# Mutating a nanobody against bacterial pyruvate kinase

The target is bacterial pyruvate kinase, possibly a single domain of it.

Target sequence: MFGTIDRFEEEFAVVEFDDRKVVNILKNKLPKEAKEGDVLKFHHDIITIDYKETEKRKREIEDLTKDLFE

Starting nanobody: QVQLVESGGGVVQPGRSLRLSCAASGFLFGLYYLGWYRQAPGKQRELVASIISFIGVTNYADSVKGRFTISRDNSKNTMYLQMNSLKPEDTAVYYCATKTRRGGVTDDYWGQGTQVTVSS

Folding the sequences together gives this model.
Amino acid sequence: MFGTIDRFEEEFAVVEFDDRKVVNILKNKLPKEAKEGDVLKFHHDIITIDYKETEKRKREIEDLTKDLFE
Amino acid sequence: QVQLVESGGGVVQPGRSLRLSCAASGFLFGLYYLGWYRQAPGKQRELVASIISFIGVTNYADSVKGRFTISRDNSKNTMYLQMNSLKPEDTAVYYCATKTRRGGVTDDYWGQGTQVTVSS
């Protein structure tokens, strides 16, 4: 299950899951290097940054800027 | 139910400024291409400015470089187009759009448009 970090607030990150559910996750439950736009993987009770999925999604969005048509 | 709503359009004199807003609901801007487009009467819709939300890379049409600035505020789920030094040729309906790709599916959302008229 994947969720994307939208932003950080004072004590938590706002995360949007792929089904568009939005949850707040306390910063101390996230890897210290986590930042906006990182894709989190939720496996059982462990939250990690999925660097492959993050890079894949970033490339897909960048490719959209190369085709500026609808 | 995803929705984009533009506001801030109007009638202004040349040389003046307007700020357009695009408020989003039903999704967050985390991994999205965000763009402003415009369509003048009798012309094709054209890209004016774009930003990739997670890295901040911007792109501008040559006709607006140095005059227009795109930005976003994720806490308000809103993107903006600051339009300075407006010219009659900027007259158009302005649309906000967002695009993303998620799980192999491309999401492509558009607002209804807001009219900007620059008249001498």

Every structure and outcome here reflects a computer model's view of the interface, and none comes from a lab measurement.

## F29Y and R102N

Introduced into the binder, F29Y and R102N give a lower predicted affinity. In the parent (the best design so far, here the starting one), Phe29 only grazes target Asp6. Binder Arg102 rests against target Asp18 and hydrogen-bonds to its backbone, despite the nearby positive charge of target Arg20. The variant cannot be placed reliably, so neither mutation can be singled out.

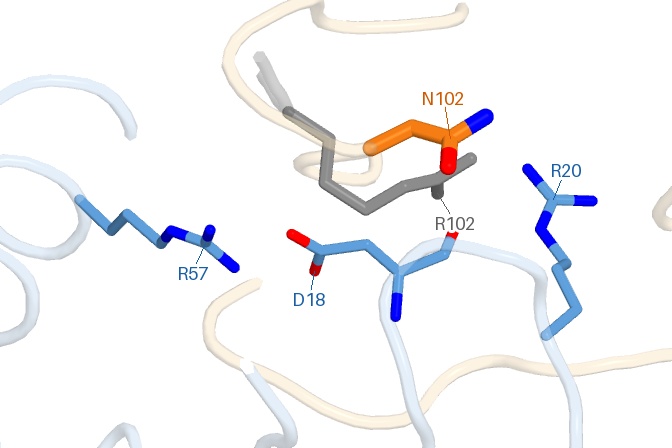
R102N laid onto the parent's pose, with the old side chain gray, the new one orange, and target Asp18, Arg20 and Arg57 blue. These views use one predicted model apiece and draw its polar contacts as dashes; only those that persist from model to model count as bonds in the text.

## I55D

The model suggests that I55D leaves affinity far higher than before, and this variant becomes the parent. In CDR2, Ile55 only brushes target Glu62, and the aspartate has no lasting partner, so local contacts don't explain the gain. The benefit may be indirect: binder Phe29 gains a backbone hydrogen bond to target Asp6, while binder Leu31 and Asn74 settle against target Ile61 and Arg7, respectively.

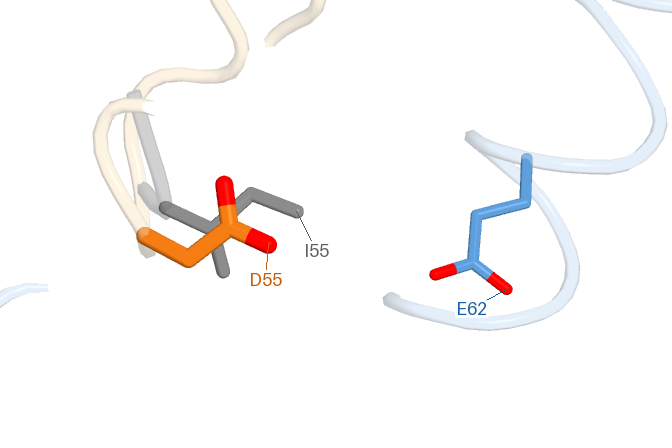
I55D beside target Glu62.

## L31A

The modeled complex suggests that L31A loosens binding relative to the parent. Leu31, in CDR1, reaches target Thr4, Gly37, Arg57, Lys58 and Ile61, spanning strand and helix residues. Alanine keeps only Thr4, probably because a methyl group is too short to bridge that space. The parent keeps its leucine.

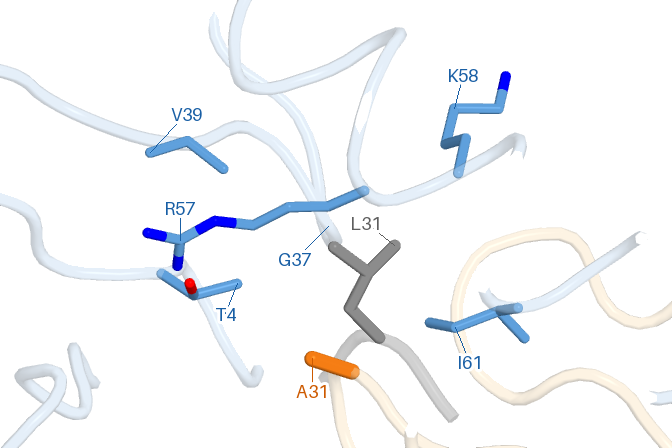
L31A among target Thr4, Gly37, Arg57, Lys58 and Ile61.

## R102G

Against the target, the R102G variant is predicted to perform far worse than the parent. The CDR3 arginine hydrogen-bonds to the backbone of target Asp18 and lies against target Arg20, whereas glycine hardly reaches either. Besides removing those contacts, glycine may make the loop too flexible.

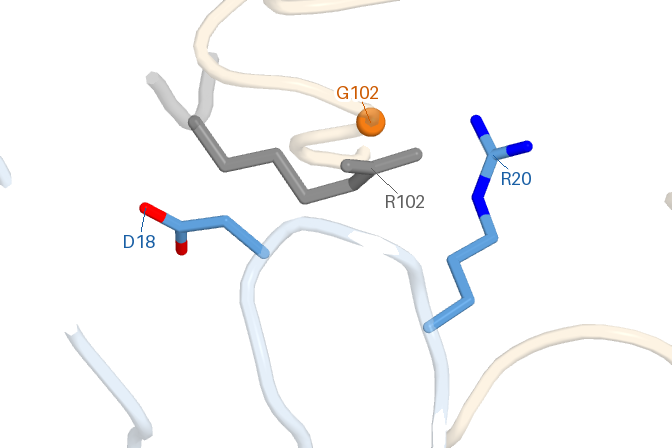
R102G near target Asp18 and Arg20, with the parent laid onto the new pose.

## K99F

After K99F, the predicted affinity is higher, and the mutation is carried forward. Lys99 in CDR3 has no consistent partner, but phenylalanine meets Leu68 on the target's helix. Binder Tyr33 also gains packing against target Ile61 and Leu64. An aromatic ring plausibly suits this hydrophobic face better than a charged amine, which is costly to bury.

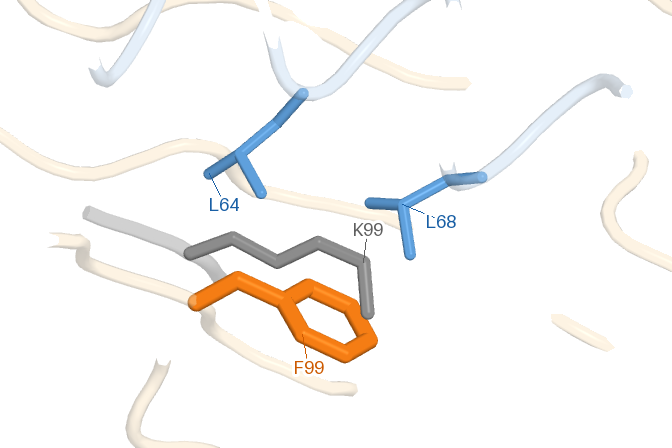
K99F with target Leu64 and Leu68.

## R101K

For the R101K variant, the computed strength of binding shrinks. Both CDR3 side chains lie against target Glu60 and Leu64, but only arginine forms a salt bridge with target Asp67. The charge is conserved, so the difference probably lies in arginine's longer reach and broad guanidinium group.

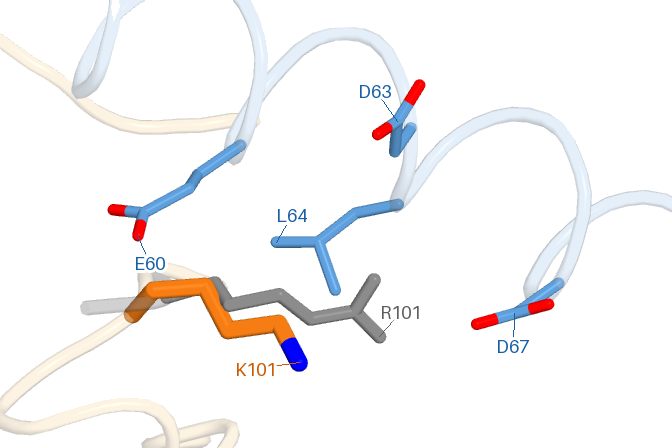
R101K alongside target Glu60, Asp63, Leu64 and Asp67.

## Y33P

Placed in the binder, Y33P gives a severely compromised predicted affinity. Tyr33 in CDR1 covers target Ile61, Leu64, Thr65 and Leu68 and hydrogen-bonds to Thr65. Proline keeps Ile61 and Leu64 and adds target Phe69, but binder Phe29 and Gly30 lose their backbone hydrogen bonds to target Asp6. Proline's constrained backbone may be reshaping the loop.

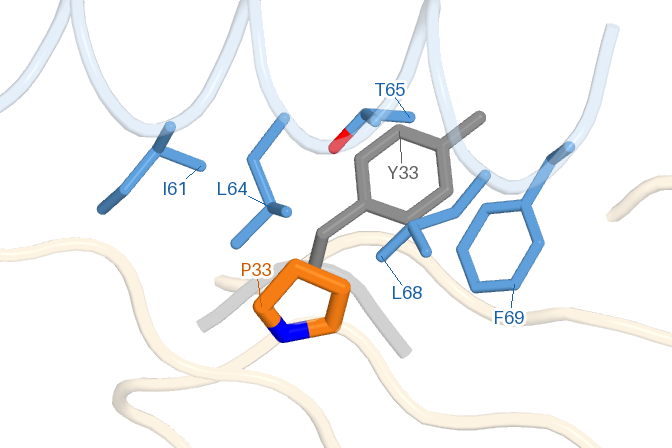
Y33P facing target Ile61, Leu64, Thr65, Leu68 and Phe69.

## F54S and F99E

According to the model, F54S with F99E leaves affinity far lower than before. In the parent, Phe54 in CDR2 sits against target Lys58, Ile61 and Glu62, and binder Phe99 against target Leu68. The variant has no dependable placement. Replacing both rings with polar groups probably removes hydrophobic packing, though each mutation's share is unknown.

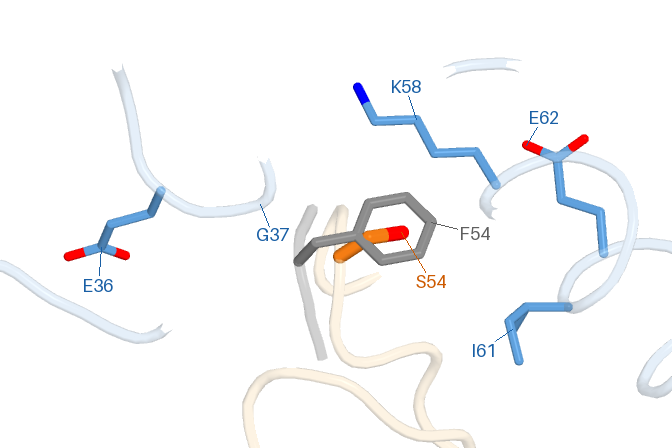
F54S near target Gly37, Lys58, Ile61 and Glu62.

## G30S

In the modeled complex, G30S loosens binding compared with the parent. Binder Gly30 hydrogen-bonds through its backbone to target Asp6. Serine touches Asp6 without making that bond, and neighboring Phe29 loses its own backbone bond to it. This stretch of CDR1 may need a conformation that glycine adopts most easily.

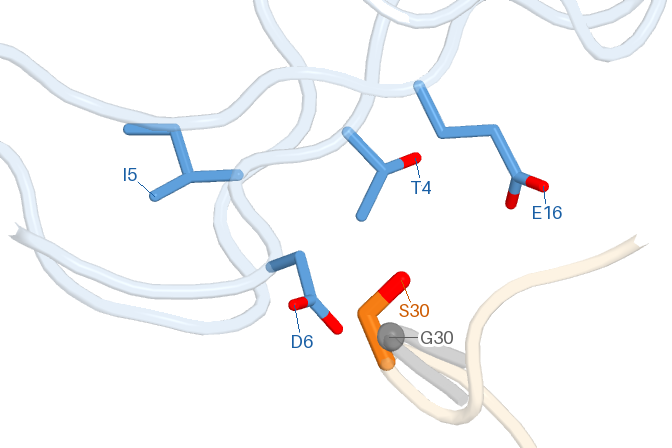
G30S with target Thr4, Ile5, Asp6 and Glu16.

## F27Q

The F27Q variant is expected to perform much worse than the parent. Phe27 in CDR1 lies against target Arg20, a pairing that can offer cation–π attraction. Glutamine instead sits at target Asp6, Glu16 and Val22, the usual site of binder Leu28, which loses its hold on Asp6 and Glu16. The loop appears to slip out of register.

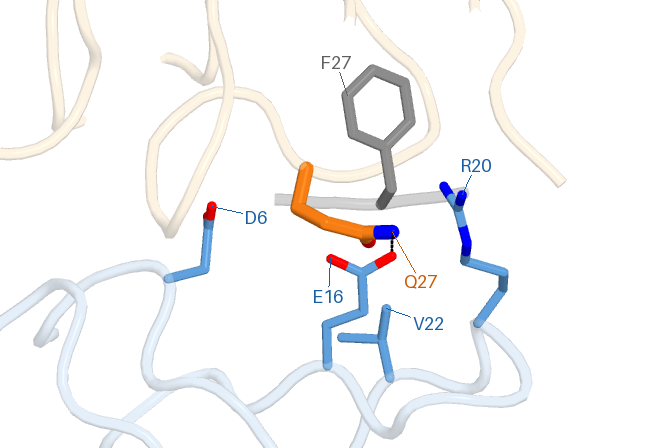
F27Q near target Asp6, Glu16, Arg20 and Val22, with the parent laid onto the new pose.

## Y32F and F54L

After Y32F and F54L, the computed affinity is far lower. The parent's Tyr32 only skims target Arg20 and Ile61, while its Phe54 rests on target Lys58, Ile61 and Glu62. Both mutations look conservative, one removing a hydroxyl and the other staying hydrophobic. Yet the model cannot settle on a bound arrangement, so contacts don't reveal which matters.

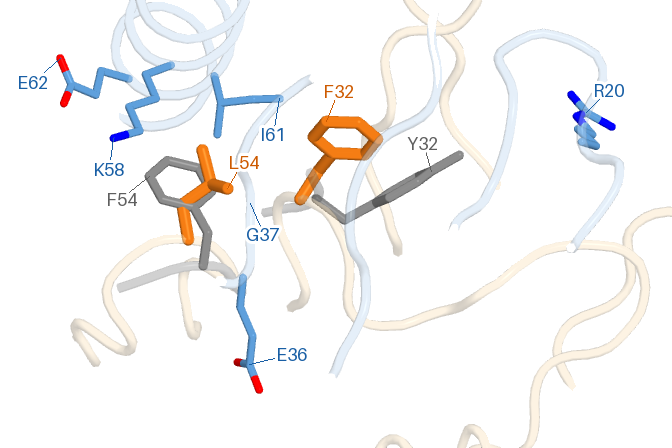
F54L and Y32F with target Arg20, Lys58, Ile61 and Glu62.

## I52T

For the I52T variant, predicted binding strength falls sharply. Ile52 in CDR2 leans on target Glu62, while the smaller, more polar threonine makes only glancing contact with target Ile61. Binder Tyr33 also loses target Ile61 and Leu64, and framework Leu47 loses target Leu68. Isoleucine may help seat this whole face of the nanobody on the helix.

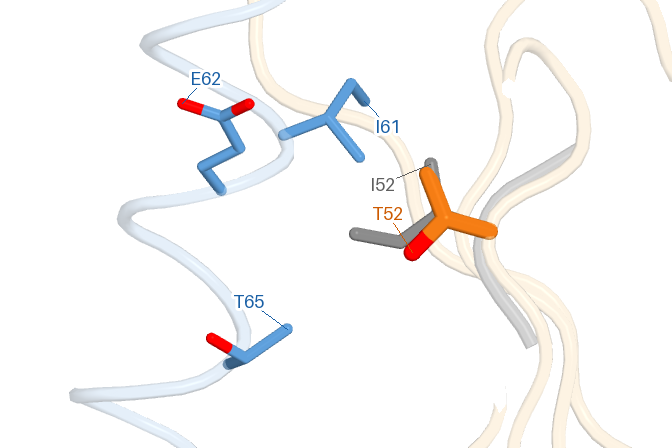
I52T beside target Ile61, Glu62 and Thr65.

## L31Y and R101H

Introduced together, L31Y and R101H give a greatly reduced modeled affinity. The parent's Leu31 fits among target Thr4, Gly37, Arg57 and Lys58, and its Arg101 pairs with target Asp67. Tyrosine may be too bulky, and histidine is shorter than arginine and mostly neutral. With the variant's position uncertain, both explanations remain guesses.

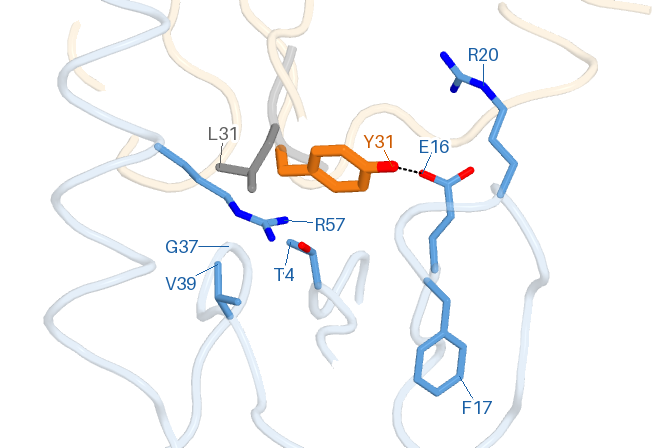
L31Y among target Thr4, Glu16, Gly37, Val39 and Arg57.

## Y33V and G103D

The model suggests that Y33V with G103D leaves affinity higher than before, making this variant the parent. Binder Val33 keeps target Leu64 and Leu68 but gives up Ile61 and the hydrogen bond to Thr65. In CDR3, Asp103 retains glycine's backbone hydrogen bond to target Glu60 and adds a salt bridge to target Lys56, despite sitting near Glu60's negative charge.

Binder Ile52, Phe54 and Phe99 also gain packing against target Ile61, Gly37 and Leu64, respectively. The benefit could come from the new charge pair, a closer fit around the smaller valine, or both.

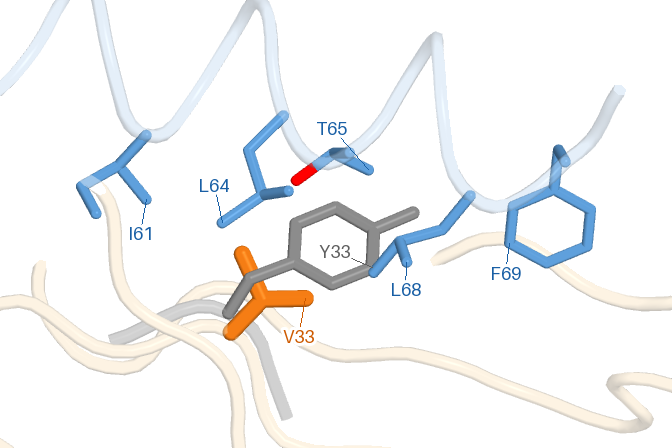
Y33V facing target Ile61, Leu64, Thr65, Leu68 and Phe69.

## L31P

The modeled complex indicates that L31P greatly loosens binding. Binder Leu31 nestles against target Thr4, Gly37 and Arg57, whereas proline only grazes target Glu16 and Ile61. Binder Phe29 also loses its backbone bond to target Asp6. Like alanine, proline probably leaves leucine's space unfilled, and it may distort the loop as well.

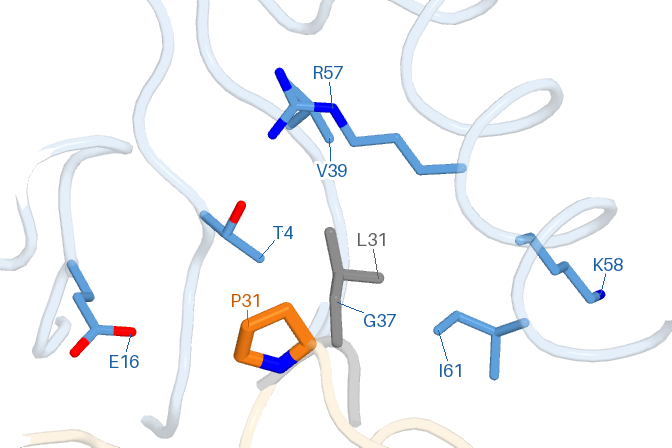
L31P with target Thr4, Glu16, Gly37, Arg57 and Ile61.

## F27L

Against the target, the F27L variant is predicted to perform worse than the parent. The ring's packing against target Arg20 gives way to marginal contact with Arg20 and Glu16, and framework Asn74 loses packing and a hydrogen bond to target Asp6. Together with F27Q, this suggests that the flat aromatic ring matters beyond its hydrophobicity.

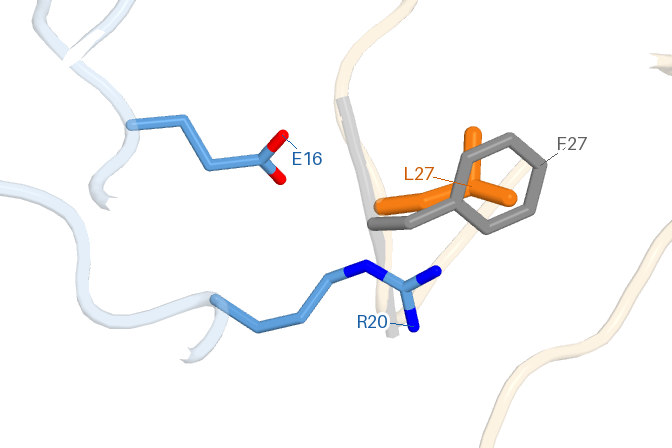
F27L near target Glu16 and Arg20.

## I52F

After I52F, the expected affinity is much lower. Phenylalanine touches the same target residues as isoleucine (Ile61, Glu62 and Thr65), so its partners alone don't explain the drop. Nearby, binder Val33 shifts from target Leu64 to Ile61, and binder Phe54 loses target Gly37. The larger ring may disturb its neighbors' fit.

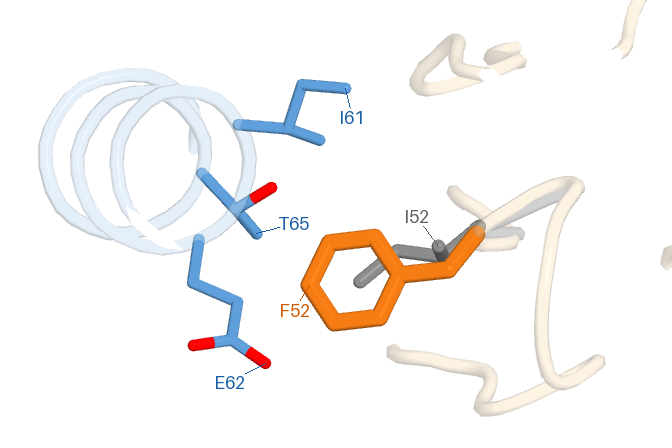
I52F against target Ile61, Glu62 and Thr65.

## L28I and D55Y

For the variant with L28I and D55Y, modeled binding strength shrinks greatly. Binder Leu28 contacts target Asp6, Glu16 and Val22, with a backbone hydrogen bond to Glu16. Isoleucine scarcely reaches Asp6, and binder Phe29 takes over the site. In CDR2, Tyr55 removes a negative charge near target Glu62 and meets target Lys58. The rearranged CDR1 hints that isoleucine's branching fits poorly, but the mutations' effects cannot be separated.

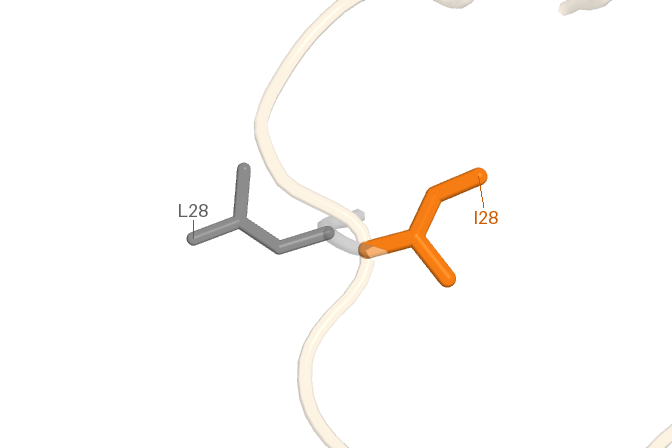
L28I with the parent laid onto the new pose and no target residue close enough to draw.

## F29L and L31N

Brought into the binder, F29L and L31N give a far weaker predicted affinity. Binder position 29 loses its backbone hydrogen bond to target Asp6, and Asn31 keeps target Thr4 but loses Gly37 and Arg57. A poor fit for the polar asparagine would agree with the other replacements of Leu31, although F29L may contribute too.

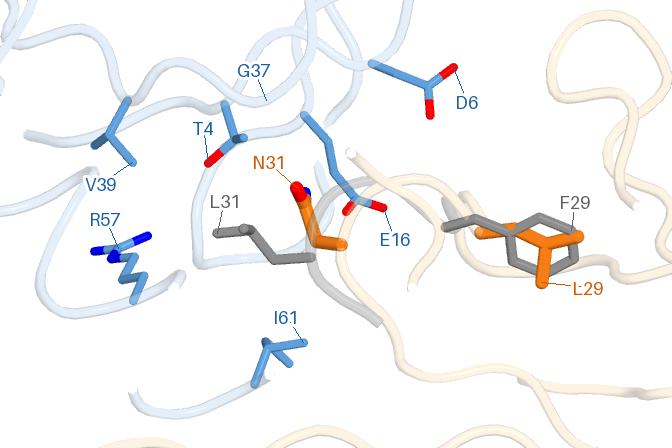
L31N and F29L with target Thr4, Asp6, Gly37 and Arg57.

## The best design and what the predictions favor

The best design carries Y33V, I55D, K99F and G103D. It is predicted to bind far better than the starting nanobody, with a confidently modeled interface.

Final sequence: QVQLVESGGGVVQPGRSLRLSCAASGFLFGLYVLGWYRQAPGKQRELVASIISFDGVTNYADSVKGRFTISRDNSKNTMYLQMNSLKPEDTAVYYCATFTRRDGVTDDYWGQGTQVTVSS

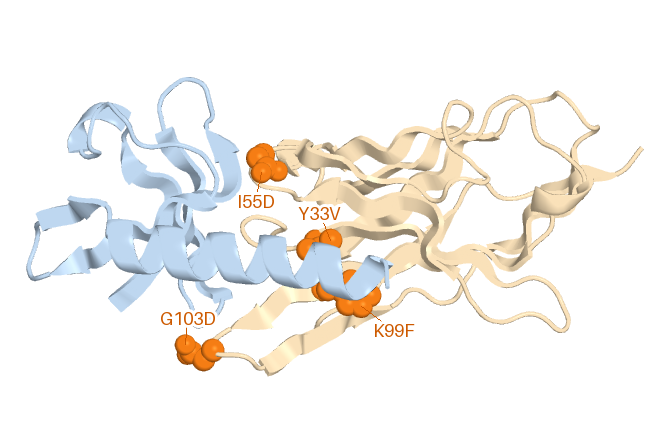
The final complex, with the target pale blue, the binder pale orange and side chains that differ from the start as orange spheres.

Around the target's strands, the predictions favor a precisely shaped CDR1. That means aromatic Phe27 against target Arg20, Leu28 against target Asp6, Glu16 and Val22, and Leu31 between target Thr4, Gly37 and Arg57. Target Asp6 is held by hydrogen bonds from the binder's Phe29 and Gly30 backbone and from framework Asn74.

Along the target's helix, from Ile61 to Phe69, they favor hydrophobic side chains of the right size, supplied by binder Val33, Leu47, Ile52, Phe54 and Phe99. Binder position 52 is especially selective, with both threonine and phenylalanine faring far worse.

Among charged binder residues, they favor Arg101 reaching target Asp67 and Arg102 beside target Asp18. Binder Asp103 pairs with target Lys56, though its benefit is seen only together with Val33. Aspartate is preferred to isoleucine at binder position 55, without a clear contact to explain it.

The predictions argue against proline at binder positions 31 and 33, serine at 30, glycine at 102, and trimming the side chains that fill hydrophobic sites. Even swaps that preserve charge or hydrophobicity, such as R101K and F27L, cost predicted affinity, so shape and reach appear to matter along with chemical class.